Target, a BON domain-containing protein from Micrococcales: MADLEQARAAKERLRMTLKGRSDVRGIGIARAADGYQLQVNMSRDPGSDLPGAVDGVDVRVRVVGAIRASA

Starting antibody Fv: VH: EVQLVESGGDLVKPGGSLKLSCAASGFKFDMYAMSWVRQTPDKRLEWVATIDDFLGFPYYPDTVKGRFTISRDNAKNTLYLQMSSLKSEDTAMYYCTRLDELGFSFGHGMDYWGQGTSVTVSS VL: NIMMTQSPSSLAVSAGEKVTMNCKSSQSLYDSYNNDNYLAWYQQKPGQSPKLLIYWASTRESGVPDRFTGSGSGTDFTLTISSVQTEDLAVYYCHQVDPDSPWTFGGGTKLEIK

Backbone model:
């Protein structure tokens, strides 16, 4: 399982991969059973467009509402 | 060392405008979501606005939506809050805050707070 | 909006005593997707800005002494200070950080040292 340093590095790479996507609402680090994983909050279900892992860190997708979206 | 230094607080009349700034240092500013939180004279805390680190997406509660605009300049490591149509209930100490590196959307807290800048809205 | 209610509003104890304070939310803060409770605790000492103590209901922020313990789940949460020190004089706030709701804070619990 990924430690926090590994997750931070993977987050930076995932941010670059997802740059320009308007359906991404946030990219963050979430707790996993024995470490950390990445979580991408999306405005819609991306299907298979997102990688399942980055550098061995699992990537998990959550579709979120527009509860705090504005401007 | 992480530092957040707010400025721009002032005494303004109702209906007026004011722009707050927060100078950030000691961390990679563009990697963190940032927020404004205010503390009213009765010591209650209220969330005011958040801006994400990815697309600069702004988020507001209904109490300020349409009147306040959060923005950031990553080249200057500076967070802003443009306030307009100010009301007496906007009187507060305004804090610049950093969201935990784990991400604002994942239920984390605000791990660093500035010293605050005071805004008074009075006739 | 999720209402956050803290109790008591204030209390005073002697140094070395155990303190428990409560925070209740009007809706569950448990997120089954991540198996986390989206609740943070802050300490604000006189004349200072708030400082993060606890997030995810029970995880201590780095540098926070072991005497501070967060617990609870769903709608009922507690902050416990196992042996109060004089420097713990502060107002303590809970804060719901649900990603799907506007964030709200509790009204605070003022801790005084006799």
């Amino acid at each position: 399982m990924a430690d926090l340093e590994q997750a931070r590095a993977a987050k930076e790479r995932l941010r670059m991969t997802l740059k320009g996507r308007s359906d991404v609402r946030g990219i963050g680090i979430a707790r996993a059973a024995d470490g950390y994983q990445l979580q991408v909050n999306m405005s819609r279900d991306p299907g298979s467009d997102l990688p399942g892992a980055v550098d061995g860190v699992d990537v998990r997708v959550r579709v979120v509402g527009a509860i705090r979206a504005s401007a | 060392e992480v530092q957040l230094v707010e400025s721009g607080g002032d005494l303004v009349k109702p209906g007026g405008s004011l722009k707050l700034s927060c100078a950030a240092s000691g961390f990679k500013f563009d990697m963190y979501a940032m927020s404004w939180v205010r503390q009213t004279p009765d010591k209650r805390l209220e969330w005011v606005a958040t801006i994400d680190d990815f697309l600069g997406f702004p988020y507001y509660p209904d109490t300020v939506k349409g009147r306040f605009t959060i923005s950031r300049d990553n080249a200057k490591n500076t967070l802003y809050l443009q306030m307009s149509s100010l009301k007496s209930e906007d009187t507060a100490m305004y804090y610049c805050t950093r969201l935990d590196e784990l991400g604002f959307s994942f239920g984390h807290g605000m791990d660093y707070w500035g010293q605050g800048t005071s805004v008074t809205v009075s006739s | 909006n999720i209402m956050m209610t803290q109790s008591p509003s204030s209390l005073a104890v002697s140094a070395g005593e155990k303190v428990t304070m409560n925070c209740k939310s009007s809706q569950s803060l448990y997120d089954s997707y991540n198996n986390d409770n989206y609740l943070a605790w802050y300490q604000q000492k006189p004349g200072q800005s708030p400082k993060l103590l606890i997030y995810w209901a029970s995880t201590r922020e780095s540098g926070v002494p072991d005497r501070f313990t967060g617990s609870g789940s769903g709608t009922d949460f507690t902050l416990t200070i196992s042996s109060v020190q004089t420097e713990d004089l502060a107002v303590y706030y809970c804060h719901q950080v649900d990603p799907d709701s506007p964030w709200t804070f509790g009204g605070g619990t003022k801790l005084e040292i006799k």

The site spans a helix bearing Arg8, Lys11, Glu12 and Arg15, a loop from Lys19 to Val24, and strands carrying Arg25 to Arg31, Gln39, Asn41, Arg60 and Arg62. It is rich in positive charge. Residues are numbered sequentially along each chain, without an antibody numbering scheme. All structures and binding effects here are predicted, not measured.

Trial 1 combines heavy-chain F54Q, L55Q and E101L with light-chain T59Y. Phe54 rests against target Arg15, Leu18, Lys19, Val24 and Ile27, while Leu55 grazes the loop. Glu101 pairs with target Arg8, and Thr59 hydrogen-bonds to Arg31. Following these mutations, the binder is predicted to bind less tightly. No reliable pose emerges, though losing both an aromatic anchor and a salt bridge is a plausible cause.

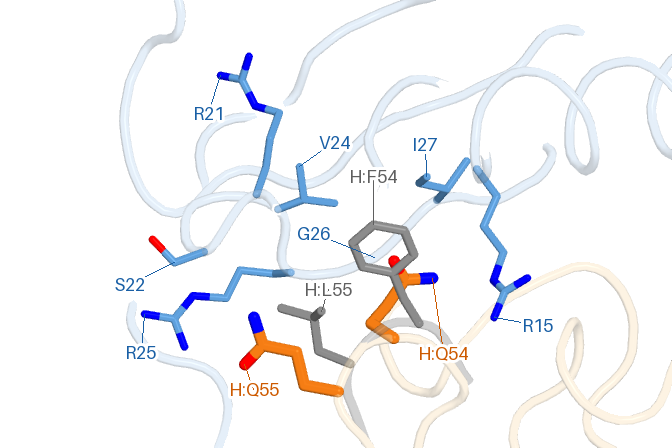
Heavy-chain F54Q and L55Q near target Arg15, Val24 and Ile27, with old side chains gray, new ones orange and target residues blue. Here and below, any dashes link polar atoms that lie close in one sampled model; some don't hold up in repeat predictions, and the text doesn't count them.

Trial 2 makes light-chain Y33H and S101D. Tyr33 lies against target Gln39, Arg60 and Arg62, and Ser101 brushes Ile67 and Arg68. The pair is predicted neither to help nor to hurt binding, so the starting design remains the parent sequence, the best so far. His33 touches only Arg60, with a hydrogen bond that may offset the lost packing. Asp101 stays peripheral.

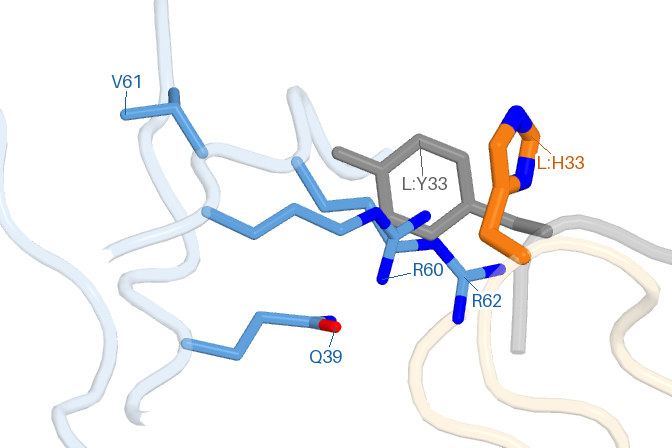
Light-chain Y33H beside target Gln39, Arg60 and Arg62.

Trial 3 makes heavy-chain L55N and D100S with light-chain Y33F and S101I. Leu55 and Ser101 make only glancing contacts, Asp100 has no steady partner, and Tyr33 donates a hydrogen bond to the target's Val61 backbone. Predicted binding goes up, and all four mutations enter the parent sequence. Asn55 hydrogen-bonds to the backbone of target Arg21 and Val24, while Phe33 keeps the ring's packing without the Val61 bond. An amide suits exposed loop backbone, but this trial cannot apportion credit.

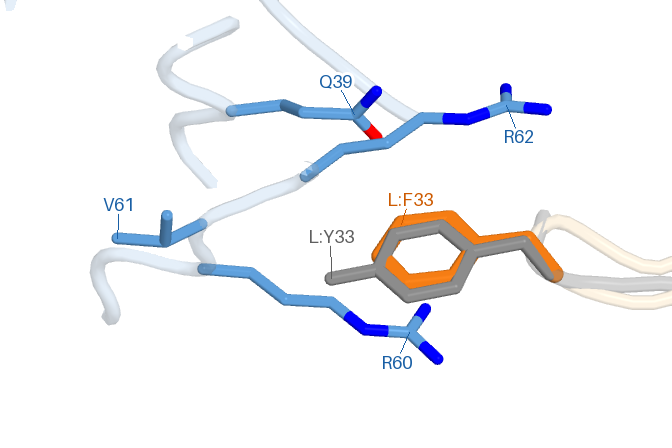
Light-chain Y33F with target Gln39, Arg60, Val61 and Arg62.

Trial 4 tests heavy-chain D30E and F104Q with light-chain W56K and D100F. Asp30 bonds through its backbone to target Arg15, and Trp56 leans on Arg31. Phe104 skims target Arg25, and Asp100 skims Arg62. This binder is expected to bind more weakly than the parent sequence. Glu30 keeps its bond, Gln104 grazes Gln39 and Phe100 meets Val64, but Lys56 finds no partner. Replacing a ring with a positive charge near an arginine may contribute, as may lost heavy-chain contacts with Arg25 and Ile27.

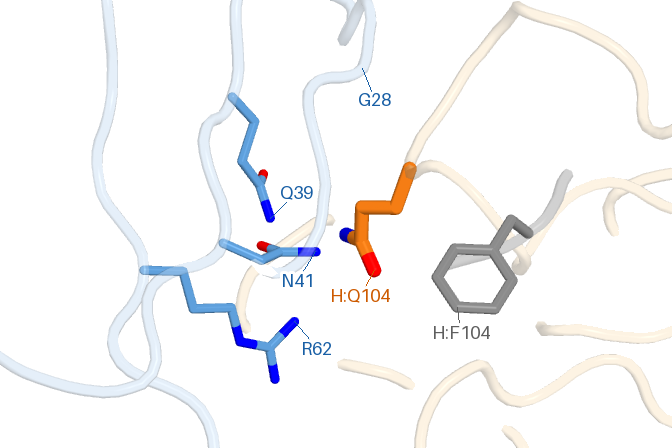
Heavy-chain F104Q near target Gly28, Gln39 and Asn41, with the old binder overlaid on the new pose.

Trial 5 makes heavy-chain F57Y, where the phenyl ring sits against target Arg25. Following this mutation, the binder is predicted to bind about as tightly as the parent sequence, which is retained. Tyr57 makes the same contact, so the hydroxyl appears to add little.

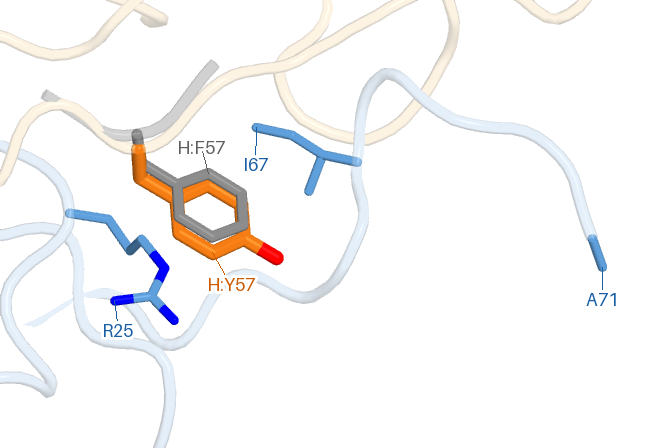
Heavy-chain F57Y beside target Arg25.

Trial 6 makes heavy-chain F104G, removing a CDR-H3 ring that only skims target Arg25. The mutation is predicted to help binding and is carried forward. The Gly104 backbone hydrogen-bonds to target Asn41, and light-chain Asp100 gains a salt bridge to Arg62. Shedding a bulky, underused side chain probably lets the loop settle against the target's strands.

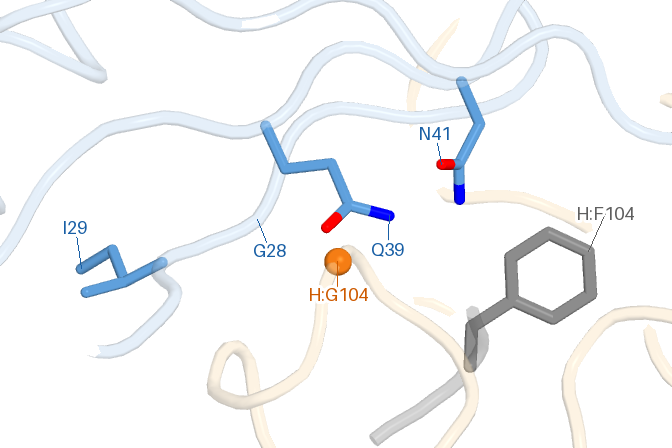
Heavy-chain F104G near target Ile29, Gln39 and Asn41, with the old binder overlaid on the new pose.

Trial 7 combines heavy-chain K28H, Y59D and G104N with light-chain P102Y. Lys28 forms a salt bridge with target Glu12, Gly104 bonds to Asn41, and Tyr59 and Pro102 both touch Arg68. Predicted binding goes down. His28 loses the salt bridge and Asp59 loses Arg68, whereas Asn104 keeps its backbone bond and Tyr102 adds contact with Ile67. The missing charge pair is one plausible cost.

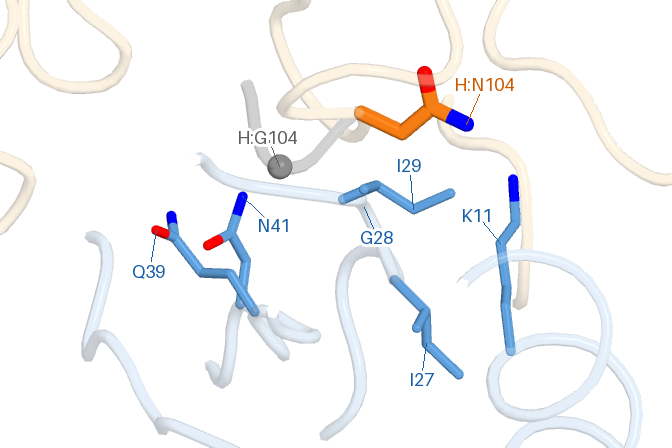
Heavy-chain G104N near target Ile29, Gln39 and Asn41.

Trial 8 makes heavy-chain E101Y, G103F, S105H and F106G. Glu101 forms salt bridges with target Arg8 and Lys11, and both it and Gly103 pair backbone to backbone with Ile29. Ser105 touches target Gly26, and Phe106 brushes Arg25 and Asn41. This binder is expected to bind far more weakly than the parent sequence. Tyr101 still hydrogen-bonds to Arg8, but the salt bridges and backbone pairing disappear. His105 shifts to Ile67, and Gly106 has no steady contact. The new rings likely keep the loop from lying along the target strand.

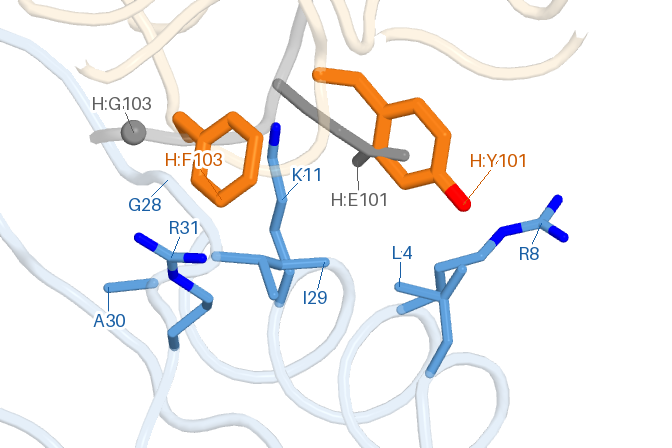
Heavy-chain E101Y and G103F near target Arg8, Lys11 and Ile29.

Trial 9 tries heavy-chain F57Y in the current parent sequence, where Phe57 still rests on target Arg25. Following this mutation, predicted binding is about the same, and it is not kept. Tyr57 also reaches Ala69, but either ring seems adequate.

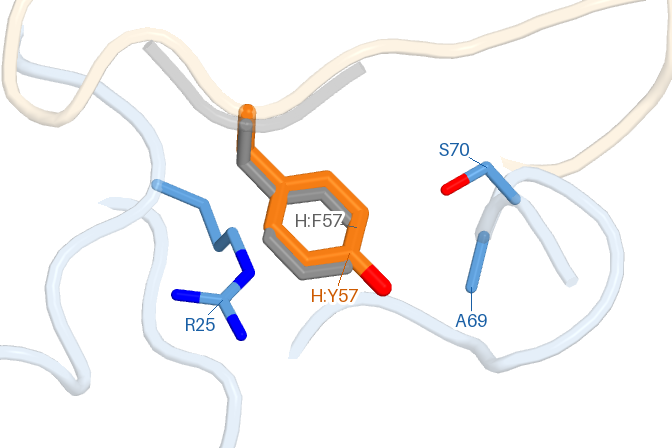
Heavy-chain F57Y with target Arg25 and Ala69.

Trial 10 makes heavy-chain D53S, F54L, F57T and Y59F. Asp53 forms a salt bridge with target Arg15 and bonds to the Ile27 backbone. Phe54 occupies the patch around Leu18, Phe57 covers Arg25, and Tyr59 touches Ile67 and Arg68. The set is predicted to hurt binding greatly. Ser53 hydrogen-bonds to Arg15 but loses the salt bridge and the Ile27 bond, and Thr57 leaves Arg25. Leu54 keeps the same neighbors and Phe59 still touches Arg68, so positions 53 and 57 are the likelier causes.

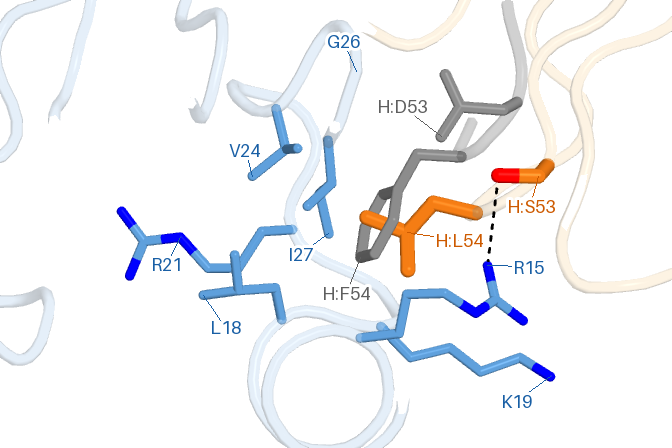
Heavy-chain F54L and D53S with target Arg15, Leu18, Val24 and Ile27.

Trial 11 joins heavy-chain F57Y and L99N to light-chain N34Q and I101S. Phe57 contacts target Arg25, Asn34 hydrogen-bonds to Gln39, Ile101 grazes Ile67, and Leu99 has no steady contact. Predicted binding stays put, as does the parent sequence. Gln34 preserves its bond and adds contact with Ala30, while heavy-chain Gly104 loses its bond to Asn41. Small gains and losses may cancel.

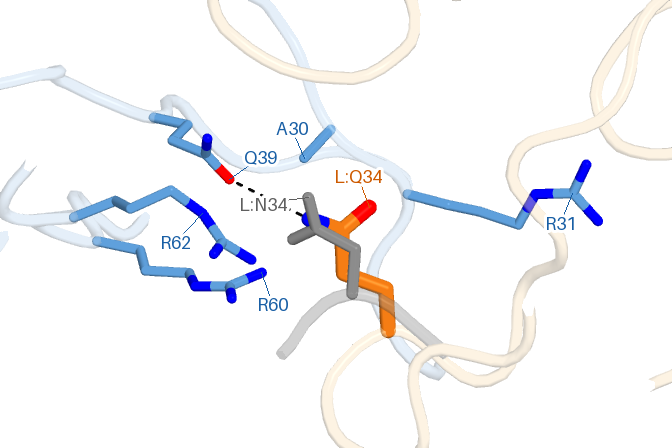
Light-chain N34Q near target Ala30 and Gln39.

Trial 12 makes light-chain D100E, lengthening an acid that pairs with target Arg62. This binder is expected to bind about as strongly as the parent sequence, which stands. Glu100 trades the salt bridge for contact with Val64 and a hydrogen bond to the Gly65 backbone, apparently an even exchange.

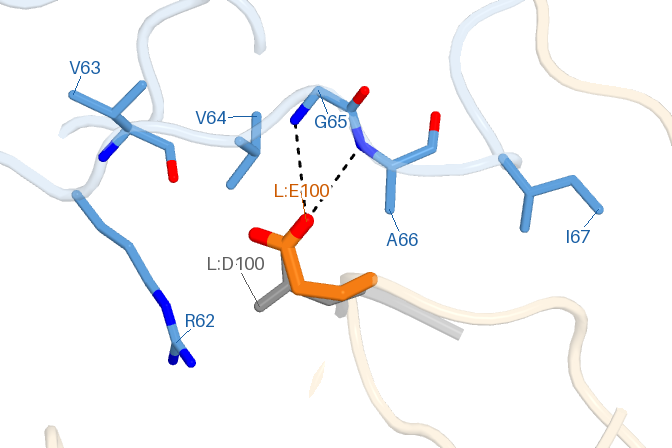
Light-chain D100E with target Arg62, Val64 and Gly65.

Trial 13 makes heavy-chain N55L, replacing the amide that bonds to the backbone of target Arg21 and Val24. Following this reversion, the binder is predicted to bind less tightly. Leu55 touches Ser22, but its side chain cannot form hydrogen bonds. This isolated change suggests that Asn55 contributed to the gain in trial 3.

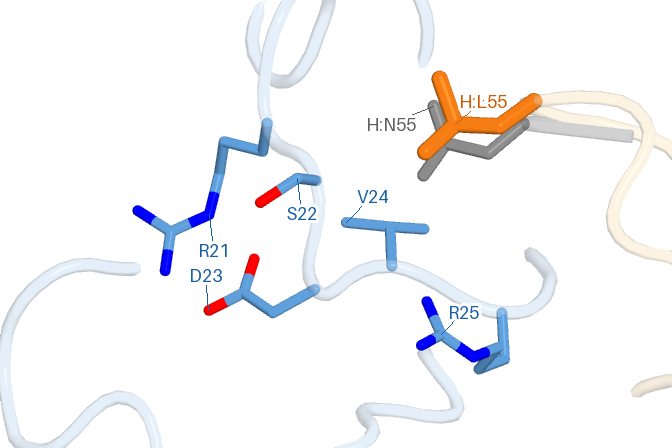
Heavy-chain N55L beside target Arg21, Ser22 and Val24.

Trial 14 makes light-chain P99V, where proline lightly touches target Arg62 and Ile67. The mutation is predicted neither to help nor to hurt binding, and it is dropped. Val99 sits against Arg62 while light-chain Asp100 loses its salt bridge there, perhaps balancing the gain.

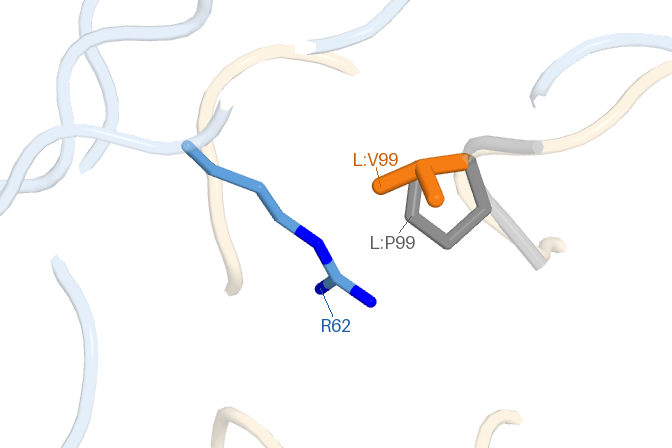
Light-chain P99V beside target Arg62.

Trial 15 pairs heavy-chain H108G with light-chain P99I. His108 has no steady target contact, and Pro99 grazes Arg62 and Ile67. Predicted binding goes up, and both mutations are kept. Neither new residue steadily touches the target, and the light-chain Asp100 salt bridge is lost, so their contacts do not explain the gain. A change in loop shape is possible.

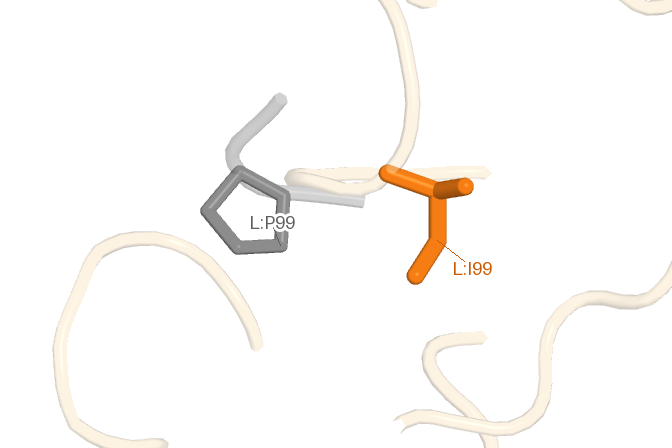
Light-chain P99I, with the old binder overlaid on the new pose and no target residue close enough to draw.

The best design carries heavy-chain L55N, D100S, F104G and H108G with light-chain Y33F, P99I and S101I. It is predicted to bind far better than the starting design, with a confidently modelled interface.

Final sequence: VH: EVQLVESGGDLVKPGGSLKLSCAASGFKFDMYAMSWVRQTPDKRLEWVATIDDFNGFPYYPDTVKGRFTISRDNAKNTLYLQMSSLKSEDTAMYYCTRLSELGGSFGGGMDYWGQGTSVTVSS VL: NIMMTQSPSSLAVSAGEKVTMNCKSSQSLYDSFNNDNYLAWYQQKPGQSPKLLIYWASTRESGVPDRFTGSGSGTDFTLTISSVQTEDLAVYYCHQVDIDIPWTFGGGTKLEIK

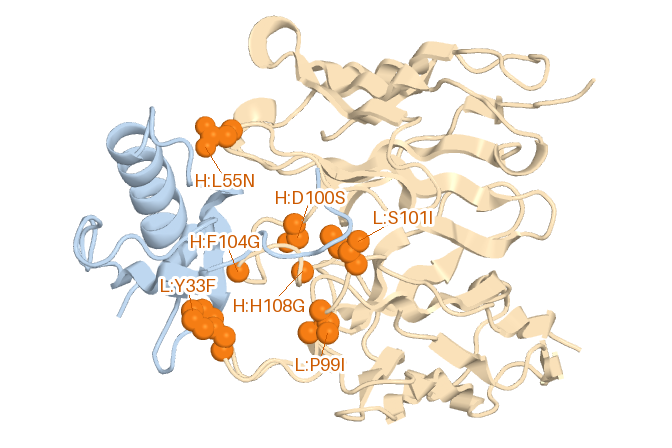
The final complex, with the target pale blue, the binder pale orange and side chains that differ from the start as orange spheres.

The predictions favor acids facing this target's basic helix: heavy-chain Asp53 at Arg15, and Glu101 at Arg8 and Lys11. Heavy-chain Lys28 complements target Glu12. In CDR-H2, they favor a hydrophobic residue at 54, asparagine at 55 to bond with the target's loop backbone, and an aromatic ring at 57 over Arg25. In CDR-H3, glycines at 103 and 104 appear to let the backbone pair with target Ile29.

On the light chain, the favored design places Asp31 and Asp36 at target Arg62 and Arg31, a ring at 33 against Arg60, an amide at 34 for Gln39, and Trp56 against Arg31. Light-chain positions 99 to 101 seem more tolerant.

The predictions argue against removing the heavy-chain charge pairs, crowding CDR-H3 positions 103 and 104, or placing leucine at heavy-chain 55. Only the preferences at 55 and 104 rest on single mutations that change predicted binding. The rest are inferred from grouped mutations and modelled contacts.